# Redesigning a minibinder against a DUF192 protein

The target was a DUF192 domain-containing protein from an Acidobacteriota bacterium.

Target sequence: MLRVGFALALLVACSGPSPAEQAAGSSGAVVFPDDTRVRVEIADTAATRERGLMFRESMAENEGMIFVFDASGFYPFWMKDTLIPLDMLWVDAGGRVVSIANSVPPCRADPCPTYSPEADALYVVEVVSGFAKTHGVEVGDALTLVGLP

Starting binder sequence: MSLKEELVEEVKEELMKKFGMKNPKNAERLARILVEEFLEIAREYKDSATYDELVDLMNEVFGERLGRVPSFKEFAKYFKEIFREEWERIKESQ

This is the structural model for those sequences.
Amino acid sequence: MLRVGFALALLVACSGPSPAEQAAGSSGAVVFPDDTRVRVEIADTAATRERGLMFRESMAENEGMIFVFDASGFYPFWMKDTLIPLDMLWVDAGGRVVSIANSVPPCRADPCPTYSPEADALYVVEVVSGFAKTHGVEVGDALTLVGLP
Amino acid sequence: MSLKEELVEEVKEELMKKFGMKNPKNAERLARILVEEFLEIAREYKDSATYDELVDLMNEVFGERLGRVPSFKEFAKYFKEIFREEWERIKESQ
Repeated sequence: MLRVGFALALLVACSGPSPAEQAAGSSGAVVFPDDTRVRVEIADTAATRERGLMFRESMAENEGMIFVFDASGFYPFWMKDTLIPLDMLWVDAGGRVVSIANSVPPCRADPCPTYSPEADALYVVEVVSGFAKTHGVEVGDALTLVGLP
Repeated sequence: MSLKEELVEEVKEELMKKFGMKNPKNAERLARILVEEFLEIAREYKDSATYDELVDLMNEVFGERLGRVPSFKEFAKYFKEIFREEWERIKESQ
């Protein structure tokens, strides 16, 4: 029996979240070298990271997601159930872009390809496909990460 | 080559062929992570778990350690015989 001592904290919400809970730290921003500001949802748990941008049918150019990990490491990504194409930016602890996957296509059917960075990262930023080209984002660029935990 | 290294090479090959990983060093790195986690957990639970229970546990562990890669259950769908064969060996050891 694989009963590990994981205490799954089941948060049983008897009612909807309060306004303060809805305002709590679910989003931040990434500022690019050309001063473009992208509002990002924050995926900083296993569940939110696994979900990612699954099933989204559209995303604005000024919107994205930042995946936050506990330690610098090797973090390959895939596009399972991701319905829109994306750019993926791997970012180190200092906020520098260390790897880019441009115009990654959607994937609706297993197996989905994986996309691997060329270096370890602490964050991954997902934005609309073509964003990096449009805004001249390159490996080595410094991003400003705002509102992260 | 050790049995661990043979398993890593088999998983690496499937990652490149079925999951589109074109860089062999990246494929090997991911394969090594998967194999090492599998071996560690399988050895710990060899006397208390079925293979399906092991797959479920690996899926939980991977959610905390890896980016957005396929869950271990999805990997097991494609690597089923490789990991199951090694599980059988581990269950027979000691």

Every structure and binding outcome here came from computation, and none was measured.

## Round 1: arginine 29 to tyrosine, valine 69 to phenylalanine, glutamate 81 to aspartate

With these replacements, the binder's predicted binding was on par with that of the starting design, which remained the template. In helix 2, Tyr29 kept the arginine's contact with target Phe74 but gave up its salt bridge to target Asp120. In a binder loop, Phe69 lay against target Pro76, as valine had, and also reached Thr114. Position 81, in helix 5, made no lasting contact either way. Gains and losses may have cancelled.

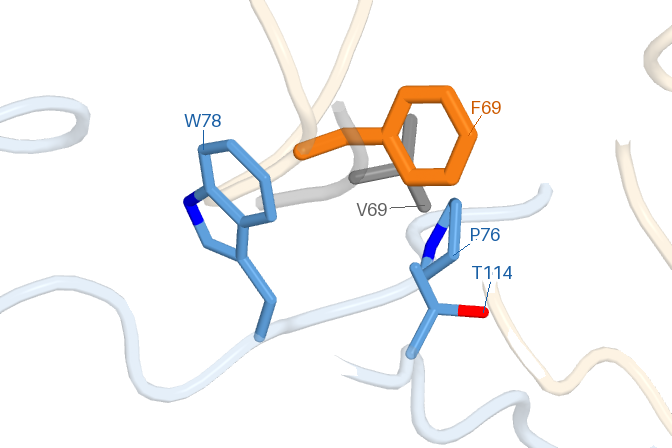
Valine 69 to phenylalanine near target Pro76, Trp78 and Thr114, with the old side chain gray, the new one orange and target residues blue. Throughout, dashed lines are the polar contacts of just the one model drawn; the description keeps to bonds found in a majority of the models.

## Round 2: arginine 29 to phenylalanine

This replacement underperformed the template in the prediction and was dropped. The binder could no longer be placed reliably on the target. Arg29 had both touched target Phe74 and paired with Asp120, and a purely nonpolar ring apparently could not stand in for it.

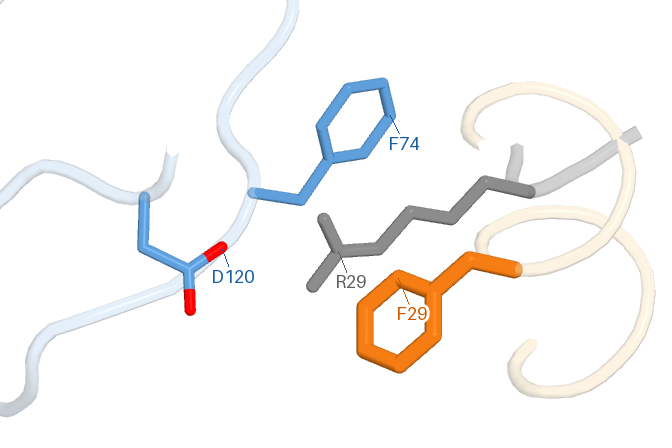
Arginine 29 to phenylalanine, with target Phe74 and Asp120.

## Round 3: leucine 66 to tryptophan, valine 69 to phenylalanine, glutamate 74 to aspartate

This trio was predicted to bind better and became the new template. In the binder's loop, Leu66 had only grazed the target, whereas the broad ring of Trp66 rested on target Tyr75 and Pro76. Binder Phe69 kept valine's contact with Pro76. In helix 4, Asp74 gained a contact with target Trp78 and a salt bridge to Lys80, though it still sat near the like-charged Asp110. Fuller packing and the new charge pair could both have helped, but no replacement could be credited individually.

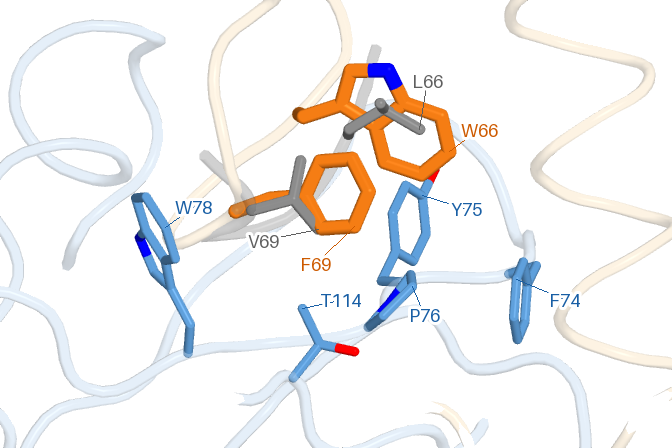
Leucine 66 to tryptophan and valine 69 to phenylalanine, with target Phe74, Tyr75, Pro76, Trp78 and Thr114.

## Round 4: arginine 29 to tyrosine

The computed verdict was a large gain, and Tyr29 joined the template. It again lay against target Phe74, without the salt bridge to Asp120. Elsewhere, binder Phe69 reached target Thr114, binder Phe19 stopped packing against that residue, and binder Asp74 no longer crowded target Asp110.

Tyrosine may suit this spot by offering Phe74 a ring while keeping a polar tip, which phenylalanine lacks. Context probably mattered too, since phenylalanine was tried only in the starting design, where the set containing tyrosine had brought no gain.

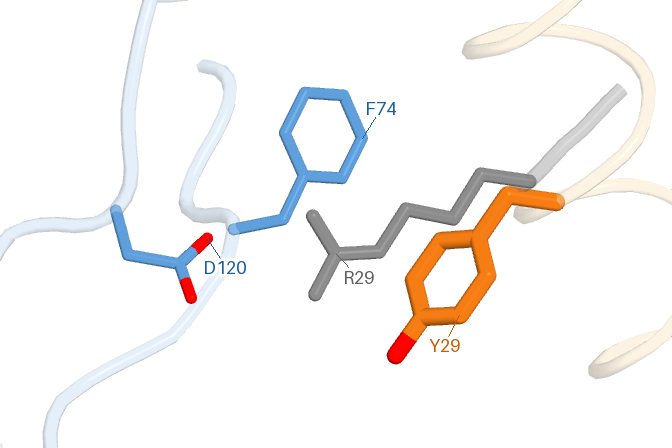
Arginine 29 to tyrosine, with target Phe74 and Asp120.

## Round 5: phenylalanine 69 to lysine

Modelled binding after this replacement was far worse than the template's, and no dependable pose emerged. The binder's Phe69 had covered target Pro76 and Thr114. Valine and phenylalanine had both been accommodated here, suggesting that this patch favored a nonpolar partner over a flexible, charged one.

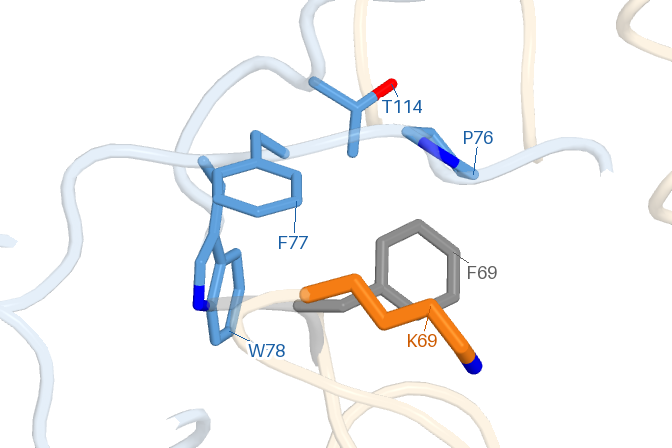
Phenylalanine 69 to lysine, with target Pro76, Phe77, Trp78 and Thr114.

## Round 6: tyrosine 29 to arginine, glutamate 64 to glutamine, aspartate 74 to proline

This set fell far short of the template in the prediction. Arg29 recovered its salt bridge to target Asp120. In helix 3, Gln64 merely brushed target Ala46, losing the backbone hydrogen bond that Glu64 had made to target Arg49. Pro74 touched target Trp78 and Asp110 but could not pair with Lys80. Binder Trp66 also slipped off target Pro76. Given round 4, removing Tyr29 probably explained some of the loss.

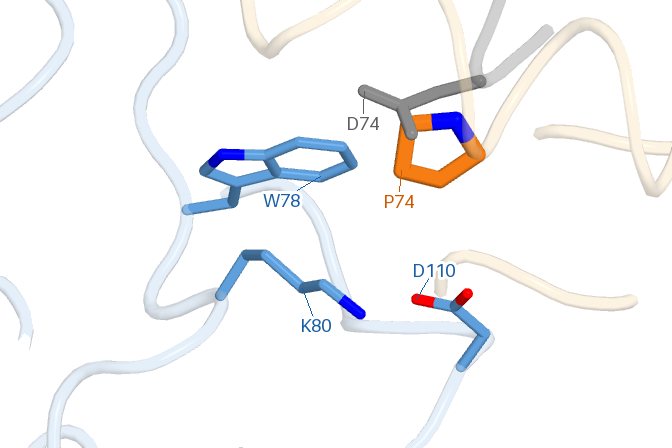
Aspartate 74 to proline, with target Trp78, Lys80 and Asp110.

## Round 7: arginine 68 to leucine, proline 70 to valine, aspartate 74 to serine

These replacements were expected to bind far worse, and the model could not settle on a pose. From the binder's loop, Arg68 had hydrogen bonded to the backbone of target Glu50, Trp78 and Lys80 while nestling against Gly52, Met54, Phe67 and Phe77. Leucine is shorter and has no polar groups on its side chain. The set also removed Pro70, which had lain on target Trp78 and Thr114, and Asp74's charge pairing with Lys80. Any of these losses could have mattered.

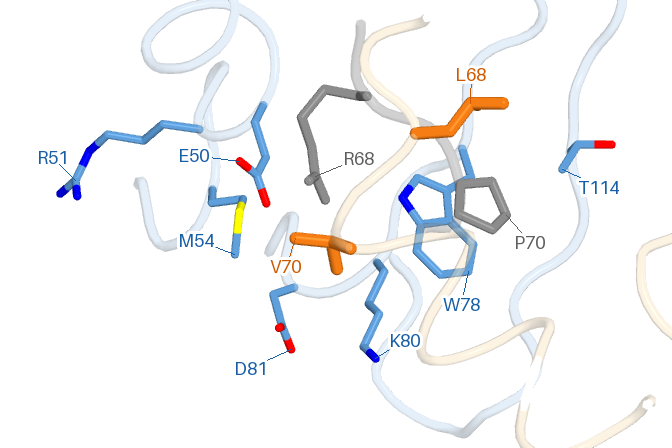
Arginine 68 to leucine and proline 70 to valine, laid onto the template's pose near target Glu50, Met54, Trp78, Lys80 and Thr114.

## Round 8: glutamate 81 to aspartate

The prediction registered a gain, and Asp81 was carried forward. Neither side chain at this helix 5 position held a contact with the target, although binder Phe19 now leaned on target Trp78. The shorter acid may have acted indirectly, but the contacts did not explain how.

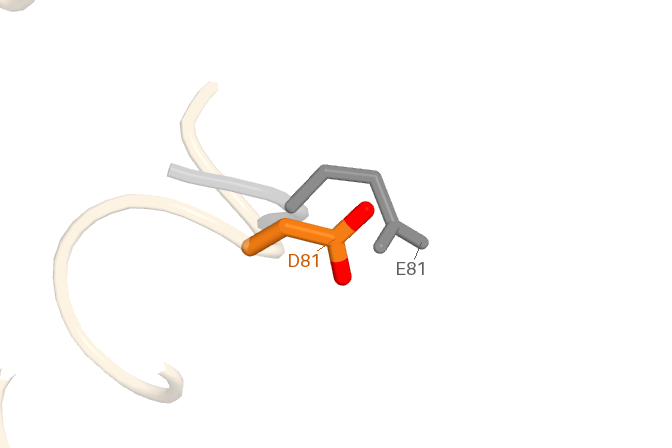
Glutamate 81 to aspartate, with no target residue close enough to be drawn.

## Round 9: glycine 67 to alanine, proline 70 to glutamate, tyrosine 78 to histidine

Predicted binding was far below the template's, with no trustworthy placement of the binder. Loop residue Gly67 had skimmed target Arg49, Glu50 and nearby aromatic rings, where even a methyl group might crowd. Glu70 brought a charge to the position facing target Trp78. In helix 4, Tyr78 had hydrogen bonded to both the side chain and backbone of target Asp110 and packed against Pro111, a reach histidine may have lacked. Their effects could not be separated.

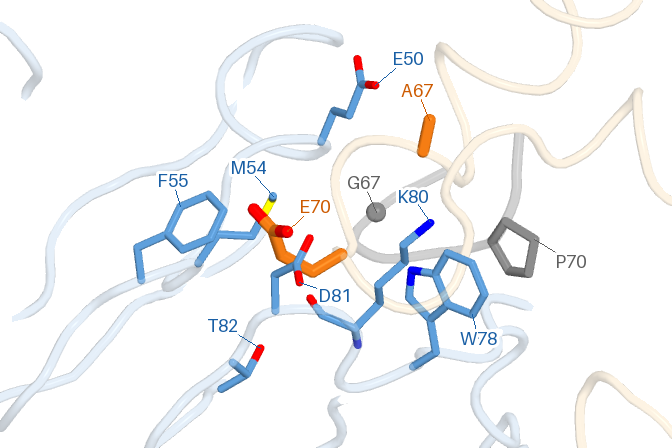
Glycine 67 to alanine and proline 70 to glutamate, laid onto the template's pose near target Glu50, Met54, Trp78 and Lys80.

## Round 10: arginine 65 to isoleucine, glycine 67 to asparagine, tyrosine 78 to leucine

This combination trailed the template badly in the modelling and gave no reliable complex. Binder Arg65, in helix 3, had only lightly touched target Phe69 and Tyr75. The likelier culprits were Asn67, which added bulk to the loop, and Leu78, whose side chain could not hydrogen bond to target Asp110.

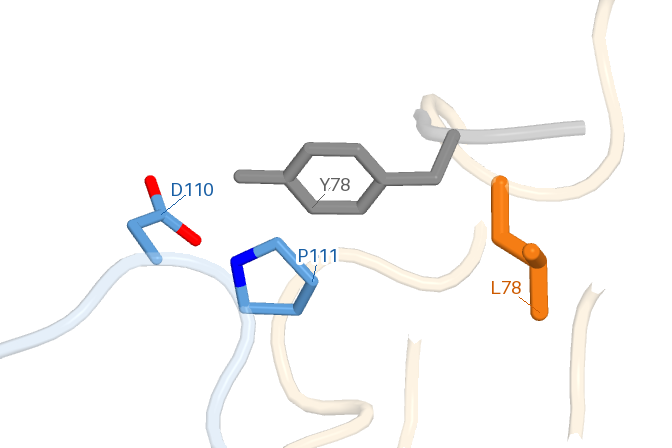
Tyrosine 78 to leucine, laid onto the template's pose beside target Asp110 and Pro111.

## Round 11: methionine 21 to glutamine

Relative to the template, this variant was predicted to bind much more weakly. The binder's Met21, in a loop, had rested on target Phe74. Gln21 instead formed hydrogen bonds with target Thr114 and Ser116, and binder Tyr78 lost its bond to the side chain of target Asp110. The new polar contacts apparently did not make up for those losses.

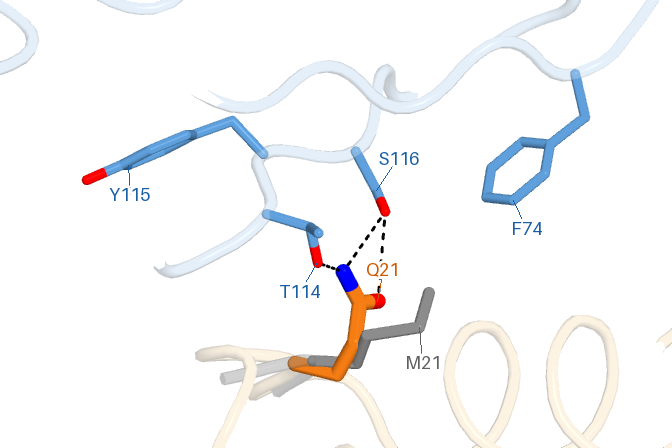
Methionine 21 to glutamine, with target Phe74, Thr114, Tyr115 and Ser116.

## Round 12: proline 70 to leucine

The computed result was a heavy loss, leaving the binder without a credible pose. Pro70 had fitted against target Trp78 and Thr114. Since leucine is also nonpolar, proline's compact ring or its restraint on the loop probably mattered. That fitted the earlier sets containing valine or glutamate here.

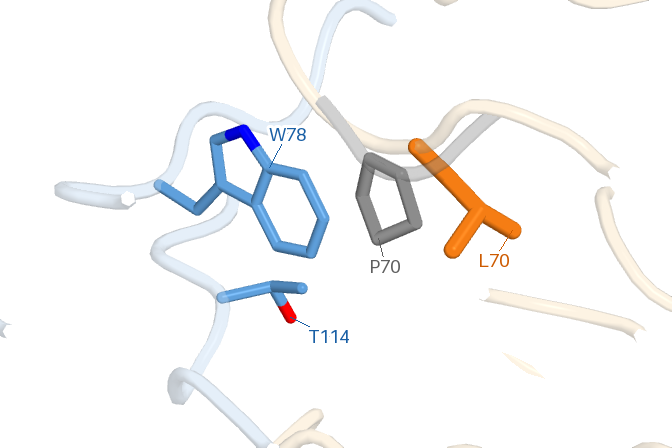
Proline 70 to leucine, with target Trp78 and Thr114.

## Round 13: tyrosine 78 to aspartate

Binding was predicted to be far poorer than the template's, and the binder's placement became uncertain. Aspartate removed the ring that had lain on target Pro111 and put a negative charge where tyrosine had hydrogen bonded to target Asp110. Together with the histidine and leucine sets, this suggested a need for both tyrosine's reach and its hydroxyl.

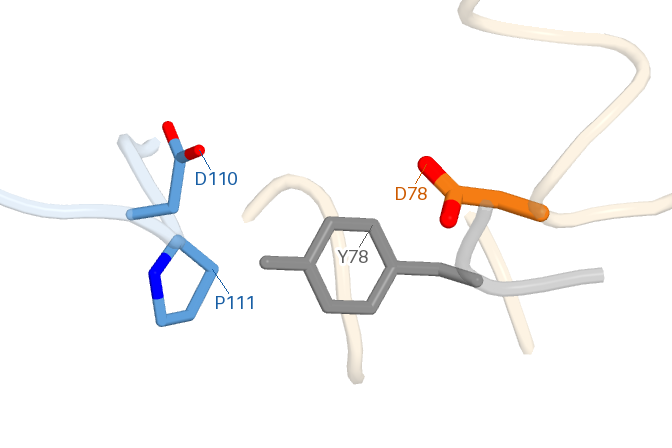
Tyrosine 78 to aspartate, with target Asp110 and Pro111.

## Round 14: glycine 20 to valine, glutamate 64 to tyrosine, aspartate 74 to valine

This set was computed to underperform the template by a wide margin. In a binder loop, Val20 pressed on target Pro113, which glycine had only grazed, and Tyr64 kept the backbone bond to target Arg49. Val74 still touched target Trp78 but lost the salt bridge to Lys80. Binder Phe19 also left target Trp78, and binder Trp66 lost its backbone bond to Arg49. The added packing seemingly did not offset these disturbances.

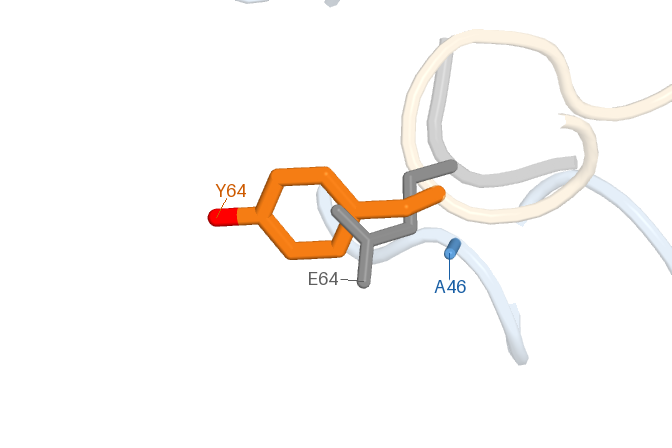
Glutamate 64 to tyrosine, with target Ala46.

## Round 15: lysine 18 to asparagine, glycine 67 to isoleucine, tyrosine 78 to valine

These replacements were modelled as binding far worse, with no well-defined complex. Binder Lys18, in helix 1, had hardly touched target Pro111. More plausibly, branched Ile67 crowded the target around Arg49 and Glu50, or short Val78 could not replace tyrosine's grip on target Asp110.

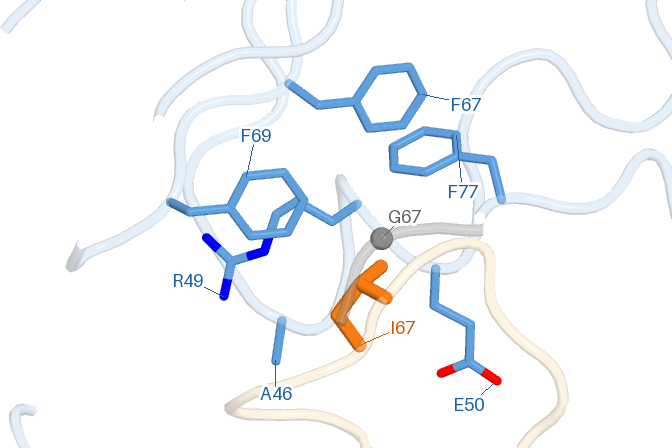
Glycine 67 to isoleucine, with target Ala46, Arg49, Glu50, Phe67, Phe69 and Phe77.

## Round 16: tryptophan 66 to histidine, proline 70 to phenylalanine, tyrosine 78 to glutamine

The predicted verdict was a large loss, again without a convincing pose. His66 offered a smaller ring to target Tyr75 and Pro76, while Phe70 and Gln78 displaced binder residues that had each proved sensitive to a single replacement. The tryptophan's own contribution therefore stayed unresolved.

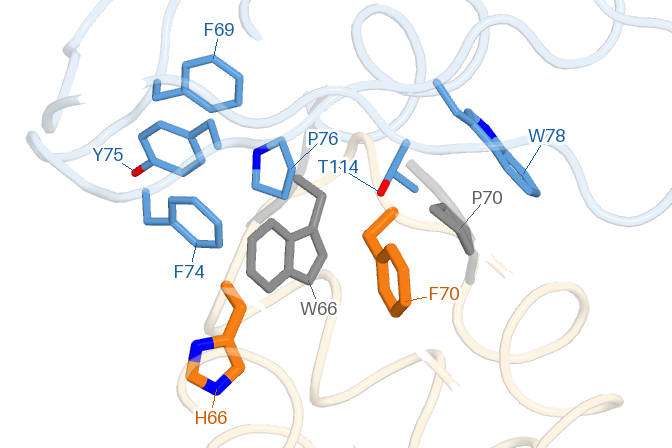
Tryptophan 66 to histidine and proline 70 to phenylalanine, laid onto the template's pose near target Tyr75, Pro76, Trp78 and Thr114.

## The best design

The round 8 template was the best overall, with a confidently modelled interface and far better predicted binding than the start. It carried the replacements Tyr29, Trp66, Phe69, Asp74 and Asp81.

Final binder sequence: MSLKEELVEEVKEELMKKFGMKNPKNAEYLARILVEEFLEIAREYKDSATYDELVDLMNEVFGERWGRFPSFKDFAKYFKDIFREEWERIKESQ

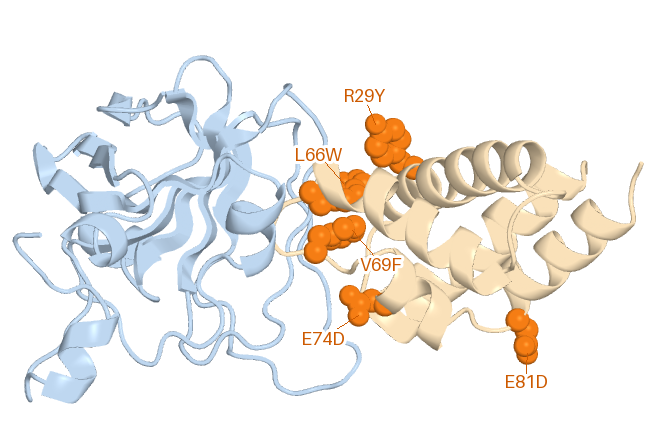
The final complex, with the target pale blue, the binder pale orange and the side chains that differ from the start as orange spheres.

## What this target wants from a binder

The predictions favored a binder loop fitted closely to the target's Tyr75 to Lys80 stretch. It placed a large aromatic at 66 and a nonpolar residue at 69 against target Pro76, arginine at 68 to bond with the target backbone, and proline at 70 against target Trp78. Glycine at 67 also looked worth keeping, though positions 66 to 68 were never changed alone.

Around that loop, the models favored binder Tyr29 and Met21 on target Phe74, and binder Tyr78 on target Asp110 and Pro111. Binder Phe19 added packing on target Trp78 and Pro111, while binder Asp74 and Lys77 paired with target Lys80 and Asp110, respectively. Aspartate was preferred at binder position 81 for unclear reasons.

The predictions argued against charge at binder position 69, an acid at 78, giving up Pro70, and trading nonpolar packing at 21 for hydrogen bonds.